The target is a DUF4145 domain-containing protein from Archaea, or possibly one domain of it.

Target sequence (residues cited without a prefix): MISEREKVQIFLMEIQDIDDQINKQEHMRALRGMRALIEGLCKEICRINGFKIPENPKIPNLSGTLISNKIIDGHMKSWFDAFYSIANEAAHNVDSGNIIDPRPEMRNGVFNTTIEIGNLLILQLITKI

Starting antibody Fv (heavy chain H:, light chain L:, each numbered sequentially): VH: EVQLLESGGGLVQPGGSLRLSCAASGFTFGYYTMSWVRQAPGKGLEWVSAILRFDDDIYYADSVKGRFTISRDNSKNTLYLQMNSLRDEDTAVYYCAKIRGYYDDSEIADWGQGTLVTVSS VL: DIQMTQSPSSLSASVGDRVTITCQASQDIDGYLNWYQQRPGKAPKLLIFEAFMLQTGVPSRFSGSGSGTDFTFTISSLQPEDIATYYCQQDYSARQTFGQGTKLEIK

Predicted complex (target, then binder):
């Protein structure tokens, strides 16, 4: 059985791995990692607070639960929805030769903001422990 | 290298019970969703049950709900499927599967070799 | 549960042919669709994940496309070793359902 503190250490390691992928310009791998990280963190926040986890536990449904329970505000909900769209669109662009957004500035902004949100969600877990 | 090895299959009468085991190695076992998938002779793949990453949640196909119980022992790196009230339609090869995790794009999406369960009167 | 419907159920083609298999989900699953190959007597093997991402070590003649409810799997030039049954599977839901399978044979 993995303790709540061990889960937090694992999430912190995953953030570091994503940051390393960004530094190595492995952008698709980083996007997929960020999506999985946010989904995992939202799900653990729901579990530790006793909220019902949606049967389709993807970011839009998970963030809907979190905003309804006032864990996140409307700005963070909007970011989750935008990020989910970007991450899924990047997966579609493999056929066209595109990886993600063609503008590197927009991509870097998405990466930095998503990492900060990941850190904020980890703080939510830590304060509840 | 990821290895998954199923065992515990065999011949059983309708209404009987069996417990399947899947010994796992080569990855951090409790960090991944694990599933049981079965295949009746000459038929397609049917998802049976899953236990999510960190043992957070457990799901069953409607055809087995209430009769089968998935569990795992992370200290022994072993996944289990307890099958009770077995029926003729449960006859199948049962595969243990490591399903792609949210973070880890495993170079190996791994399935065991399968273990045959035969339910026959 | 999310129903996955494959078409055709069986297919016969010649070496070098382009082969196309389709998969339809009963609801929108975004791009959370995987394709598996199962050779006779063997366990399934993942070929494609998230609709079109090629698994490491899988030949480039395999490809996938689609999103939402309609997905396509393509072999650009059929090889003799591609004889197998192919399955789609959604992992949008934790209840990870499979299509019925498409058996591929060489003429």
């Amino acid at each position: 059985m993995i303790s709540e503190r061990e889960k937090v250490q694992i999430f912190l390691m995953e953030i570091q791995d994503i940051d390393d992928q960004i530094n190595k310009q492995e952008h698709m791998r980083a996007l997929r990692g960020m999506r999985a990280l946010i989904e995992g963190l939202c799900k653990e926040i729901c579990r530790i607070n006793g909220f019902k986890i949606p049967e389709n536990p993807k970011i839009p449904n998970l963030s809907g639960t979190l905003i309804s329970n006032k864990i996140i505000d409307g700005h963070m909900k909007s970011w989750f929805d935008a990020f989910y769209s970007i991450a899924n669109e990047a997966a579609h662009n493999v056929d066209s030769g595109n990886i993600i957004d063609p503008r590197p500035e927009m991509r870097n902004g998405v990466f930095n903001t998503t990492i900060e949100i990941g850190n904020l969600l980890i703080l939510q877990l830590i304060t509840k422990i | 290298e990821v290895q998954l090895l199923e065992s515990g299959g065999g011949l059983v009468q309708p209404g009987g019970s069996l417990r399947l085991s899947c010994a796992a190695s080569g990855f951090t076992f409790g960090y991944y969703t694990m599933s049981w998938v079965r295949q009746a002779p000459g038929k397609g793949l049917e998802w049976v049950s899953a236990i999510l990453r960190f043992d957070d949640d457990i799901y069953y196909a409607d055809s087995v709900k209430g009769r089968f119980t998935i569990s795992r022992d992370n200290s022994k790196n072993t996944l289990y499927l307890q099958m009770n009230s077995l029926r003729d339609e449960d006859t199948a090869v049962y595969y243990c599967a490591k399903i792609r995790g949210y973070y880890d794009d495993s170079e190996i999406a791994d399935w065991g070799q399968g273990t045959l369960v035969t339910v026959s009167s | 549960d999310i129903q996955m419907t494959q078409s055709p159920s069986s297919l016969s083609a010649s070496v070098g042919d382009r082969v196309t298999i389709t998969c339809q989900a009963s609801q929108d699953i975004d791009g959370y669709l995987n394709w598996y190959q199962q050779r006779p007597g063997k366990a399934p093997k993942l070929l494609i994940f998230e609709a079109f991402m090629l698994q490491t070590g899988v030949p480039s003649r395999f490809s996938g496309s689609g999103s939402g409810t309609d997905f396509t799997f393509t072999i650009s030039s059929l090889q003799p070793e591609d004889i197998a049954t192919y399955y789609c599977q959604q992992d949008y839901s934790a209840r990870q359902t499979f299509g019925q399978g498409t058996k591929l044979e060489i003429k």

All structures here are computed, and every gain, loss or tie in binding is a prediction, not a measurement.

## Mutant 1: H:Y31F/H:Y102F

H:Y31 rests against I2 and I10, and H:Y102 against A36. With both hydroxyls removed, the modelled interaction is about the same, so the starting design remains the incumbent. H:F31 touches I10 and E14, while H:F102 keeps A36. Neither hydroxyl seems essential.

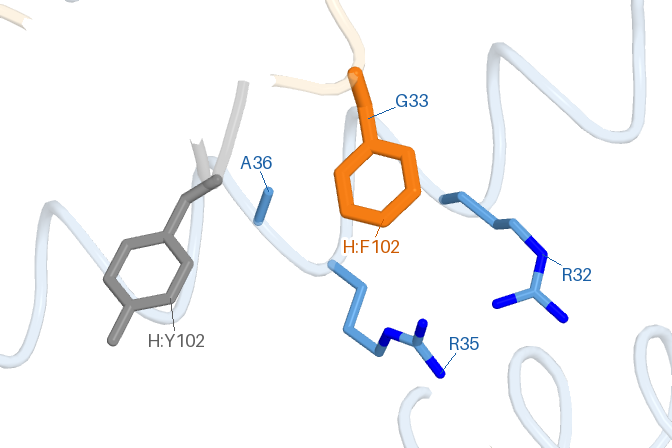
H:Y102F near R32, R35 and A36, with the old binder overlaid on the new pose: old side chain gray, new orange, target residues blue. Only one of the repeated predictions is pictured each time, with dashes for its possible hydrogen bonds; the text counts only contacts that most of the models share.

## Mutant 2: H:F54Y/L:M53F

H:F54 nestles among I2, K7 and I10, while L:M53 grazes R32. The predicted effect is strongly negative, and the pair is dropped. The mutant cannot be placed reliably on the target, so contacts cannot explain the loss.

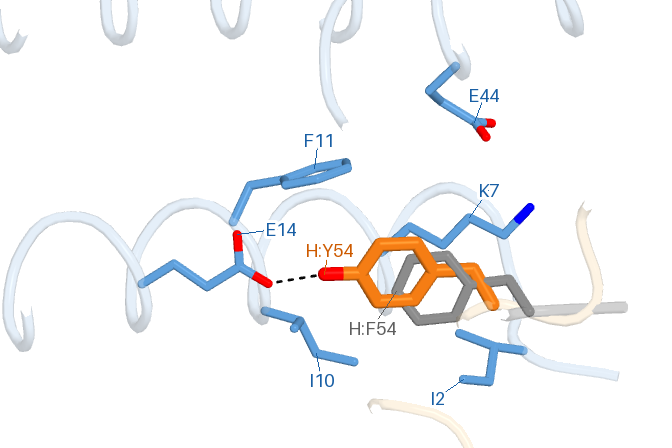
H:F54Y near I2, K7 and I10.

## Mutant 3: L:D30E/L:M53L

L:D30 lies against Y84 and hydrogen-bonds to it; L:M53 only brushes R32. The modelled interaction gets stronger, making this the incumbent. L:E30 keeps Y84 and adds a hydrogen bond to N88, while L:L53 skims R32 and V94. L:Y32 also gains a hydrogen bond to Y84. Glutamate's longer reach may help, though neither edit is tested alone.

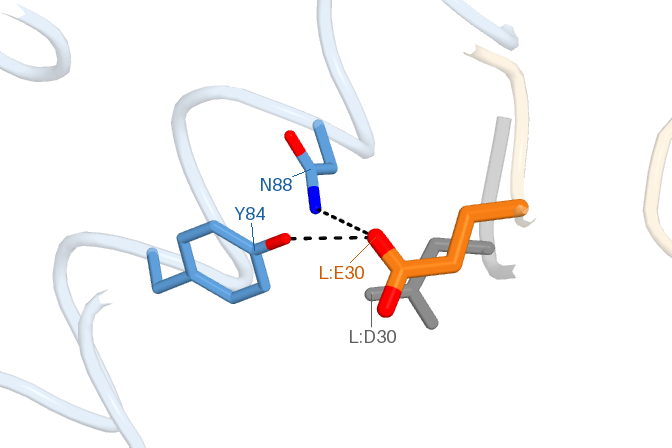
L:D30E beside Y84 and N88.

## Mutant 4: L:G31S

L:G31, in the first light-chain loop, makes glancing contact with H92. Predicted binding is essentially unchanged, and the incumbent stays. Serine touches H92 just as lightly, apparently fitting without finding a useful partner.

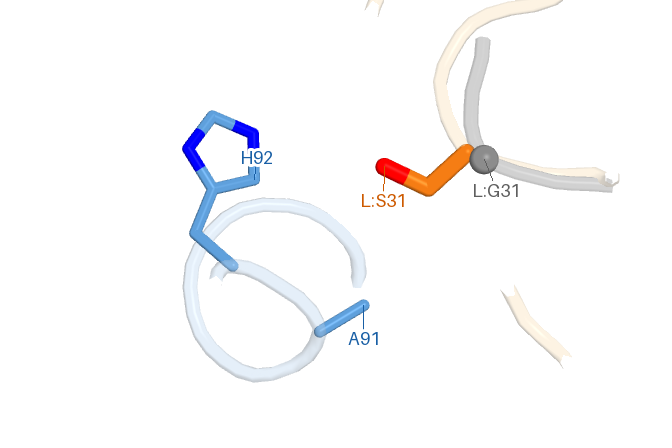
L:G31S near A91 and H92.

## Mutant 5: H:Y102N/H:D105T

Both edits fall in CDR-H3, the third heavy-chain loop. H:Y102 now lacks a steady partner, while H:D105 forms a salt bridge with R32. The predicted effect is positive, and both are carried forward. In a shifted pose, H:N102 hydrogen-bonds to E14 and H:T105 grazes K58. H:Y103 and H:S106 pick up R32, so the gain may come from the loop resettling as a whole.

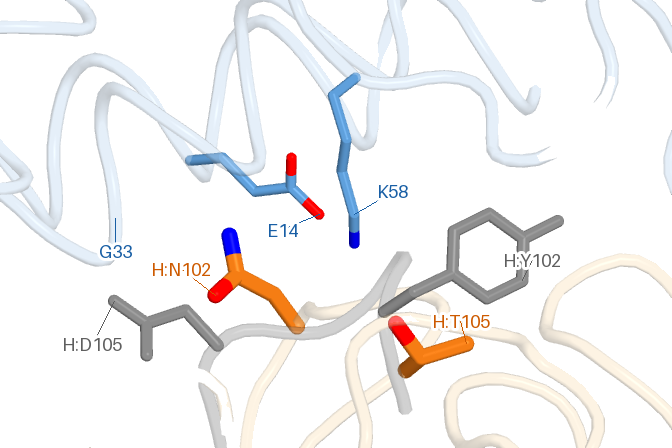
H:Y102N/H:D105T near E14, G33 and K58, with the old binder overlaid on the new pose.

## Mutant 6: H:D56S

H:D56, in CDR-H2, makes salt bridges with K7 and R47 but sits near the like-charged E44. The predicted effect is roughly neutral, leaving the incumbent in place. Serine merely brushes K43. Relief from repulsion may offset the lost attraction.

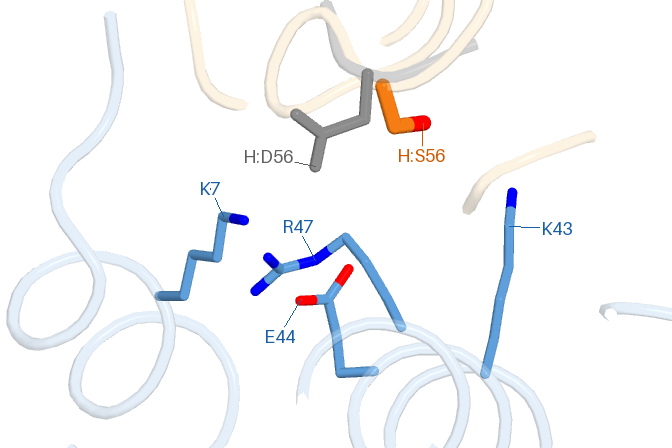
H:D56S amid K7, K43, E44 and R47.

## Mutant 7: H:F54V

The H:F54 ring covers I2, K7 and I10. With valine, the modelled interaction gets much weaker, so phenylalanine stays. H:V54 keeps K7 and I10 but loses I2, the pose moves, and H:D56 loses its salt bridges. Valine is probably too small for this largely nonpolar patch.

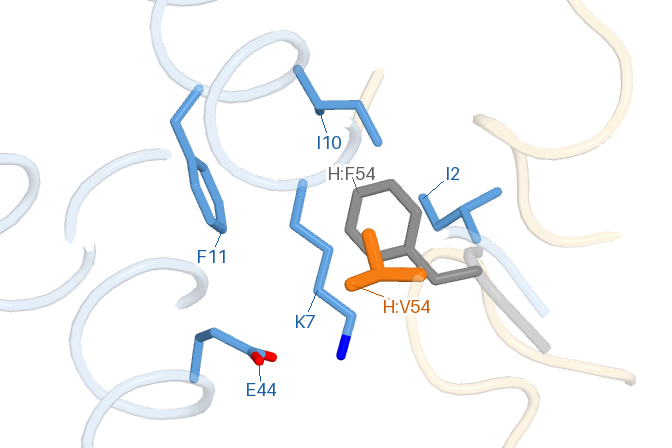
H:F54V near I2, K7 and I10.

## Mutant 8: L:E50L/L:Y92Q

L:E50 pairs with R32 and R35 and touches A91. L:Y92 lies along N56 and K58, its backbone hydrogen-bonded to K58. The predicted effect is negative, and neither edit is kept. In the altered pose, leucine touches R29 and R32 but cannot balance their charge, while glutamine retains only the backbone bond. Either loss could be responsible.

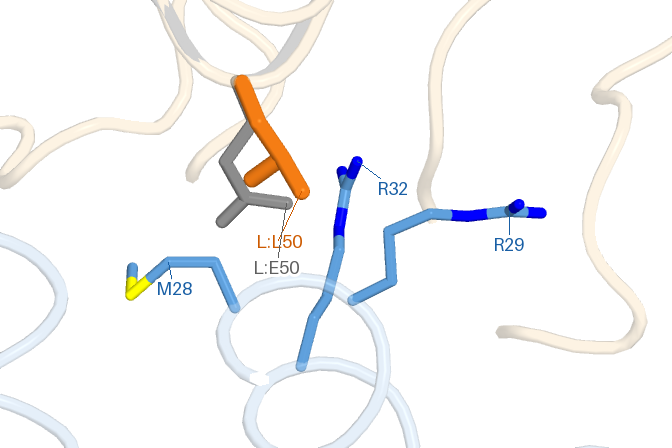
L:E50L near M28, R29 and R32, with the old binder overlaid on the new pose.

## Mutant 9: L:Y32E/L:Y92D

L:Y32 leans on R35 and K58 and hydrogen-bonds to Y84; L:Y92 lines N56 and K58. The modelled interaction weakens sharply, so the incumbent stands. The pose shifts, with L:E32 forming a salt bridge to R35 and L:D92 to K58. Complementary charge seems a poor substitute for rings lying along these long basic side chains.

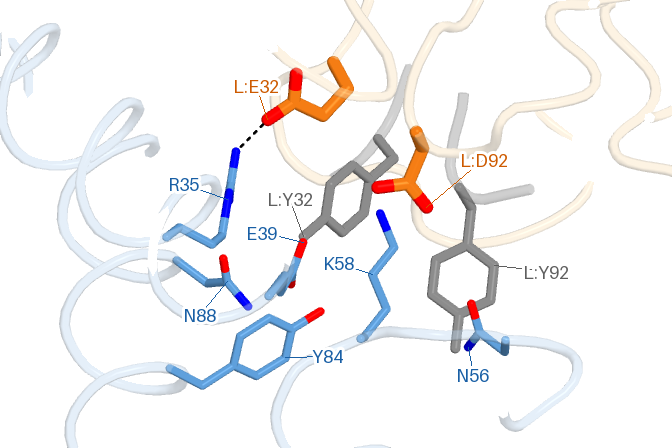
L:Y32E/L:Y92D near R35, N56, K58 and Y84.

## Mutant 10: H:D56E/H:E107M

H:D56 bridges K7 and R47, and H:E107 pairs with R32. Predicted binding falls steeply, and the mutant is set aside. The binder repositions: H:E56 pairs with K43, still near E44, while H:M107 touches R29 and R32 with no charge to offer. H:D57 and H:D104 lose salt bridges to K43. Either edit might drive this disruption.

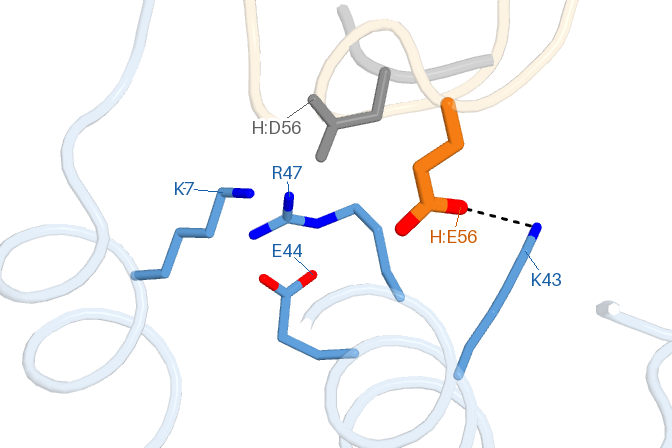
H:D56E amid K7, K43, E44 and R47.

## Mutant 11: H:E107W/L:Y32Q

H:E107 makes its salt bridge with R32, while L:Y32 contacts R35, K58 and Y84. Here the predicted effect is strongly negative, and both edits are discarded. The pose changes, tryptophan finds no lasting partner, and glutamine only skims R35 and K58. Losing the acid, the ring or both plausibly accounts for it.

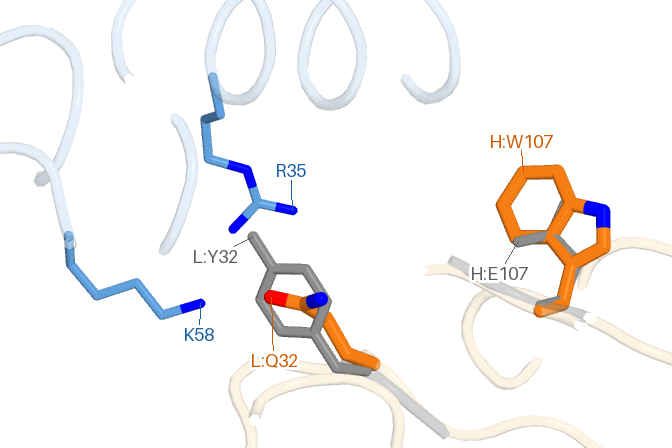
L:Y32Q/H:E107W near R35 and K58, with the old binder overlaid on the new pose.

## Mutant 12: H:D56N/L:Y32F

H:D56 pairs with K7 and R47; L:Y32 lies against R35 and K58 and hydrogen-bonds to Y84. The modelled interaction holds about level, and the incumbent is retained. Asparagine hydrogen-bonds to E44 and touches R47, while phenylalanine keeps R35. Set beside mutants 9 and 11, this suggests the L:Y32 ring matters more than its hydroxyl.

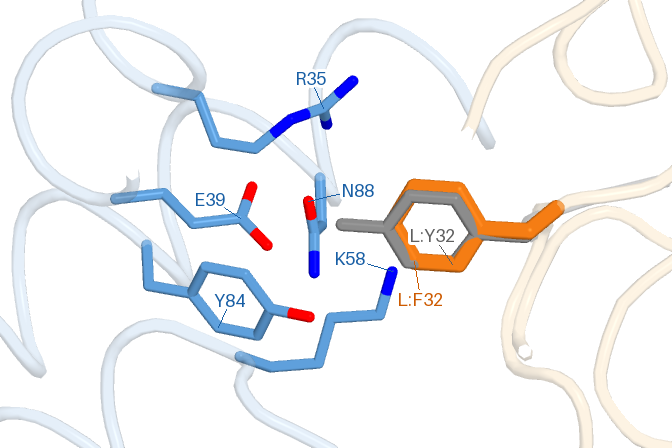
L:Y32F near R35, K58 and Y84.

## Mutant 13: H:F54Y/L:D91K

H:F54 sits against I2, K7 and I10, and L:D91 lightly contacts K58. The modelled interaction gets weaker, so the pair is dropped. Tyrosine keeps the same partners, but in the shifted pose L:K91 approaches the like-charged R32. Repulsion is plausible, though H:F54Y, shared with mutant 2, may also contribute.

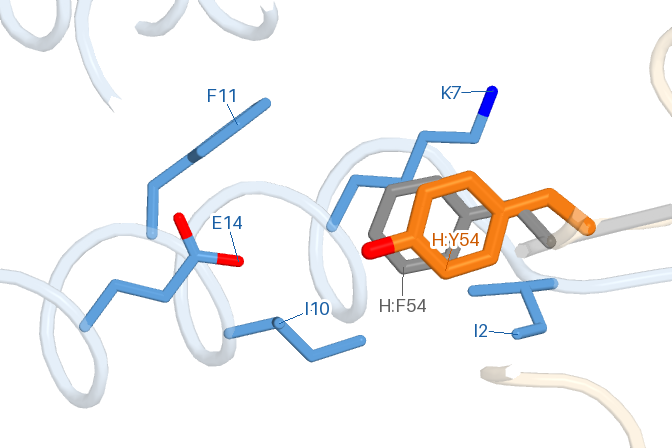
H:F54Y near I2, K7 and I10.

## Mutant 14: H:S106Y

H:S106, in CDR-H3, hydrogen-bonds to R32. The predicted effect is positive, giving a new incumbent. Tyrosine itself only grazes K43, but the pose shifts: H:Y103 settles against F11 and E14 and hydrogen-bonds to E14, as H:N102 loses that bond. H:R100 also moves away from the like-charged R32. The benefit therefore looks indirect.

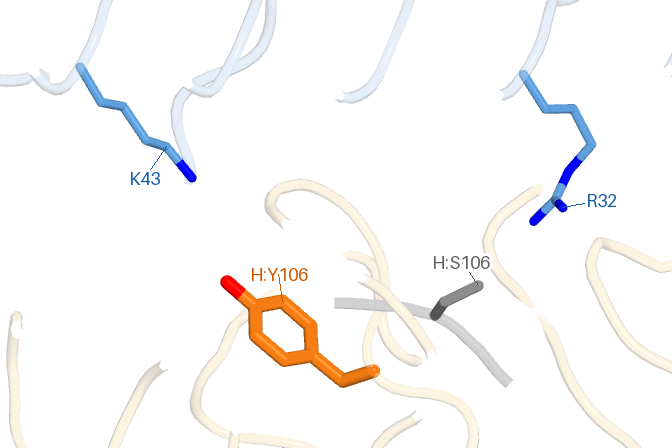
H:S106Y near R32 and K43.

## Mutant 15: H:D104Y/L:Y92W

H:D104 pairs with R35 and touches A36 and the like-charged E39. L:Y92 flanks N56 and K58. The modelled interaction gets far weaker, and neither edit survives. Tryptophan preserves the old contacts, whereas H:Y104 rests on E39 without the salt bridge, and H:Y103 loses E14 and L37. This casts suspicion on the heavy-chain edit.

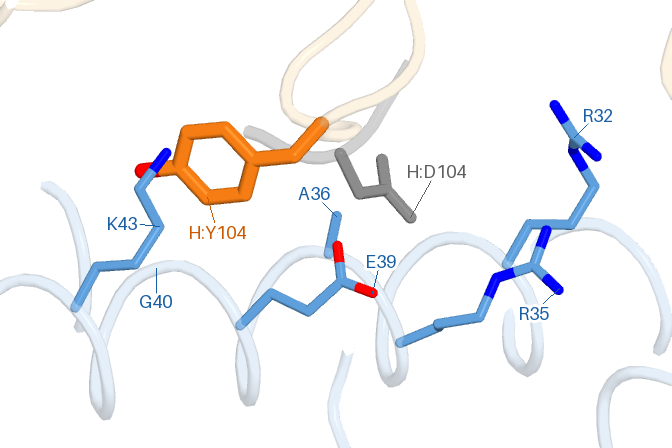
H:D104Y near R35, A36 and E39.

## Mutant 16: H:D104Y

This edit alone replaces the aspartate that contacts R35, A36 and E39. The predicted effect is strongly negative, so the incumbent stays. Tyrosine reaches E39, K43 and P57 and makes a backbone hydrogen bond to K58, but R35 is lost and H:Y103 leaves E14 and A36. The small acid probably both pairs with R35 and helps seat its neighbour.

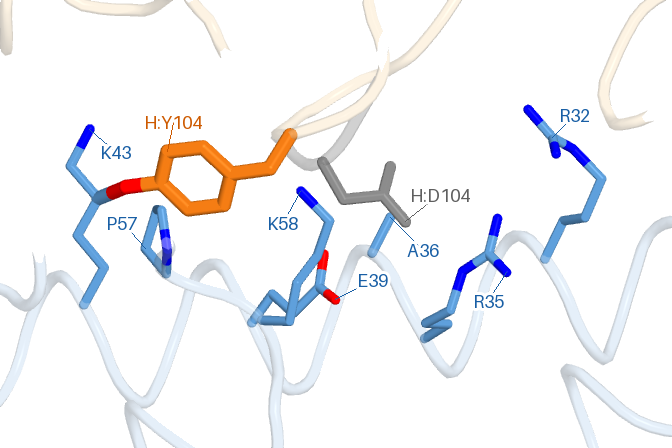
H:D104Y near R35, E39, K43, P57 and K58.

## What the predictions favor

The best design is mutant 14, carrying H:Y102N/H:D105T/H:S106Y/L:D30E/L:M53L. It has a confidently modelled interface and is predicted to bind far better than the starting design.

Final sequence: VH: EVQLLESGGGLVQPGGSLRLSCAASGFTFGYYTMSWVRQAPGKGLEWVSAILRFDDDIYYADSVKGRFTISRDNSKNTLYLQMNSLRDEDTAVYYCAKIRGNYDTYEIADWGQGTLVTVSS VL: DIQMTQSPSSLSASVGDRVTITCQASQDIEGYLNWYQQRPGKAPKLLIFEAFLLQTGVPSRFSGSGSGTDFTFTISSLQPEDIATYYCQQDYSARQTFGQGTKLEIK

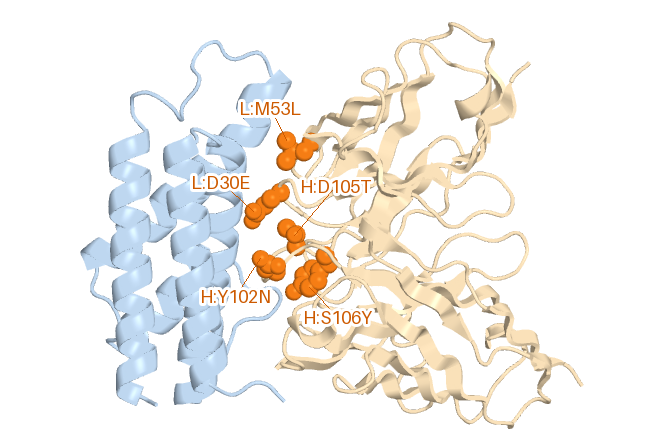
The final complex, target pale blue and binder pale orange, with side chains that differ from the start as orange spheres.

The predictions favor acids facing R32 and R35. H:D104 has the most direct support, while H:E107 and L:E50 were changed only alongside other edits. They also favor aromatic rings: phenylalanine at H:54 over I2, K7 and I10, and rings at L:32 and L:92 around R35, N56 and K58.

H:Y103, never edited, spans F11, E14, A36, L37 and G40, apparently helped by tyrosine at H:106. H:R53 pairs with E14, and L:E30 hydrogen-bonds to Y84. H:56 tolerates small neutral polar residues, and L:31 accepts serine.

The modelled results argue against shrinking H:F54 or putting a bulky ring at H:104. Less directly, they discourage stripping acids from the arginine patch, adding positive charge near R32, or trading the light-chain rings for salt bridges.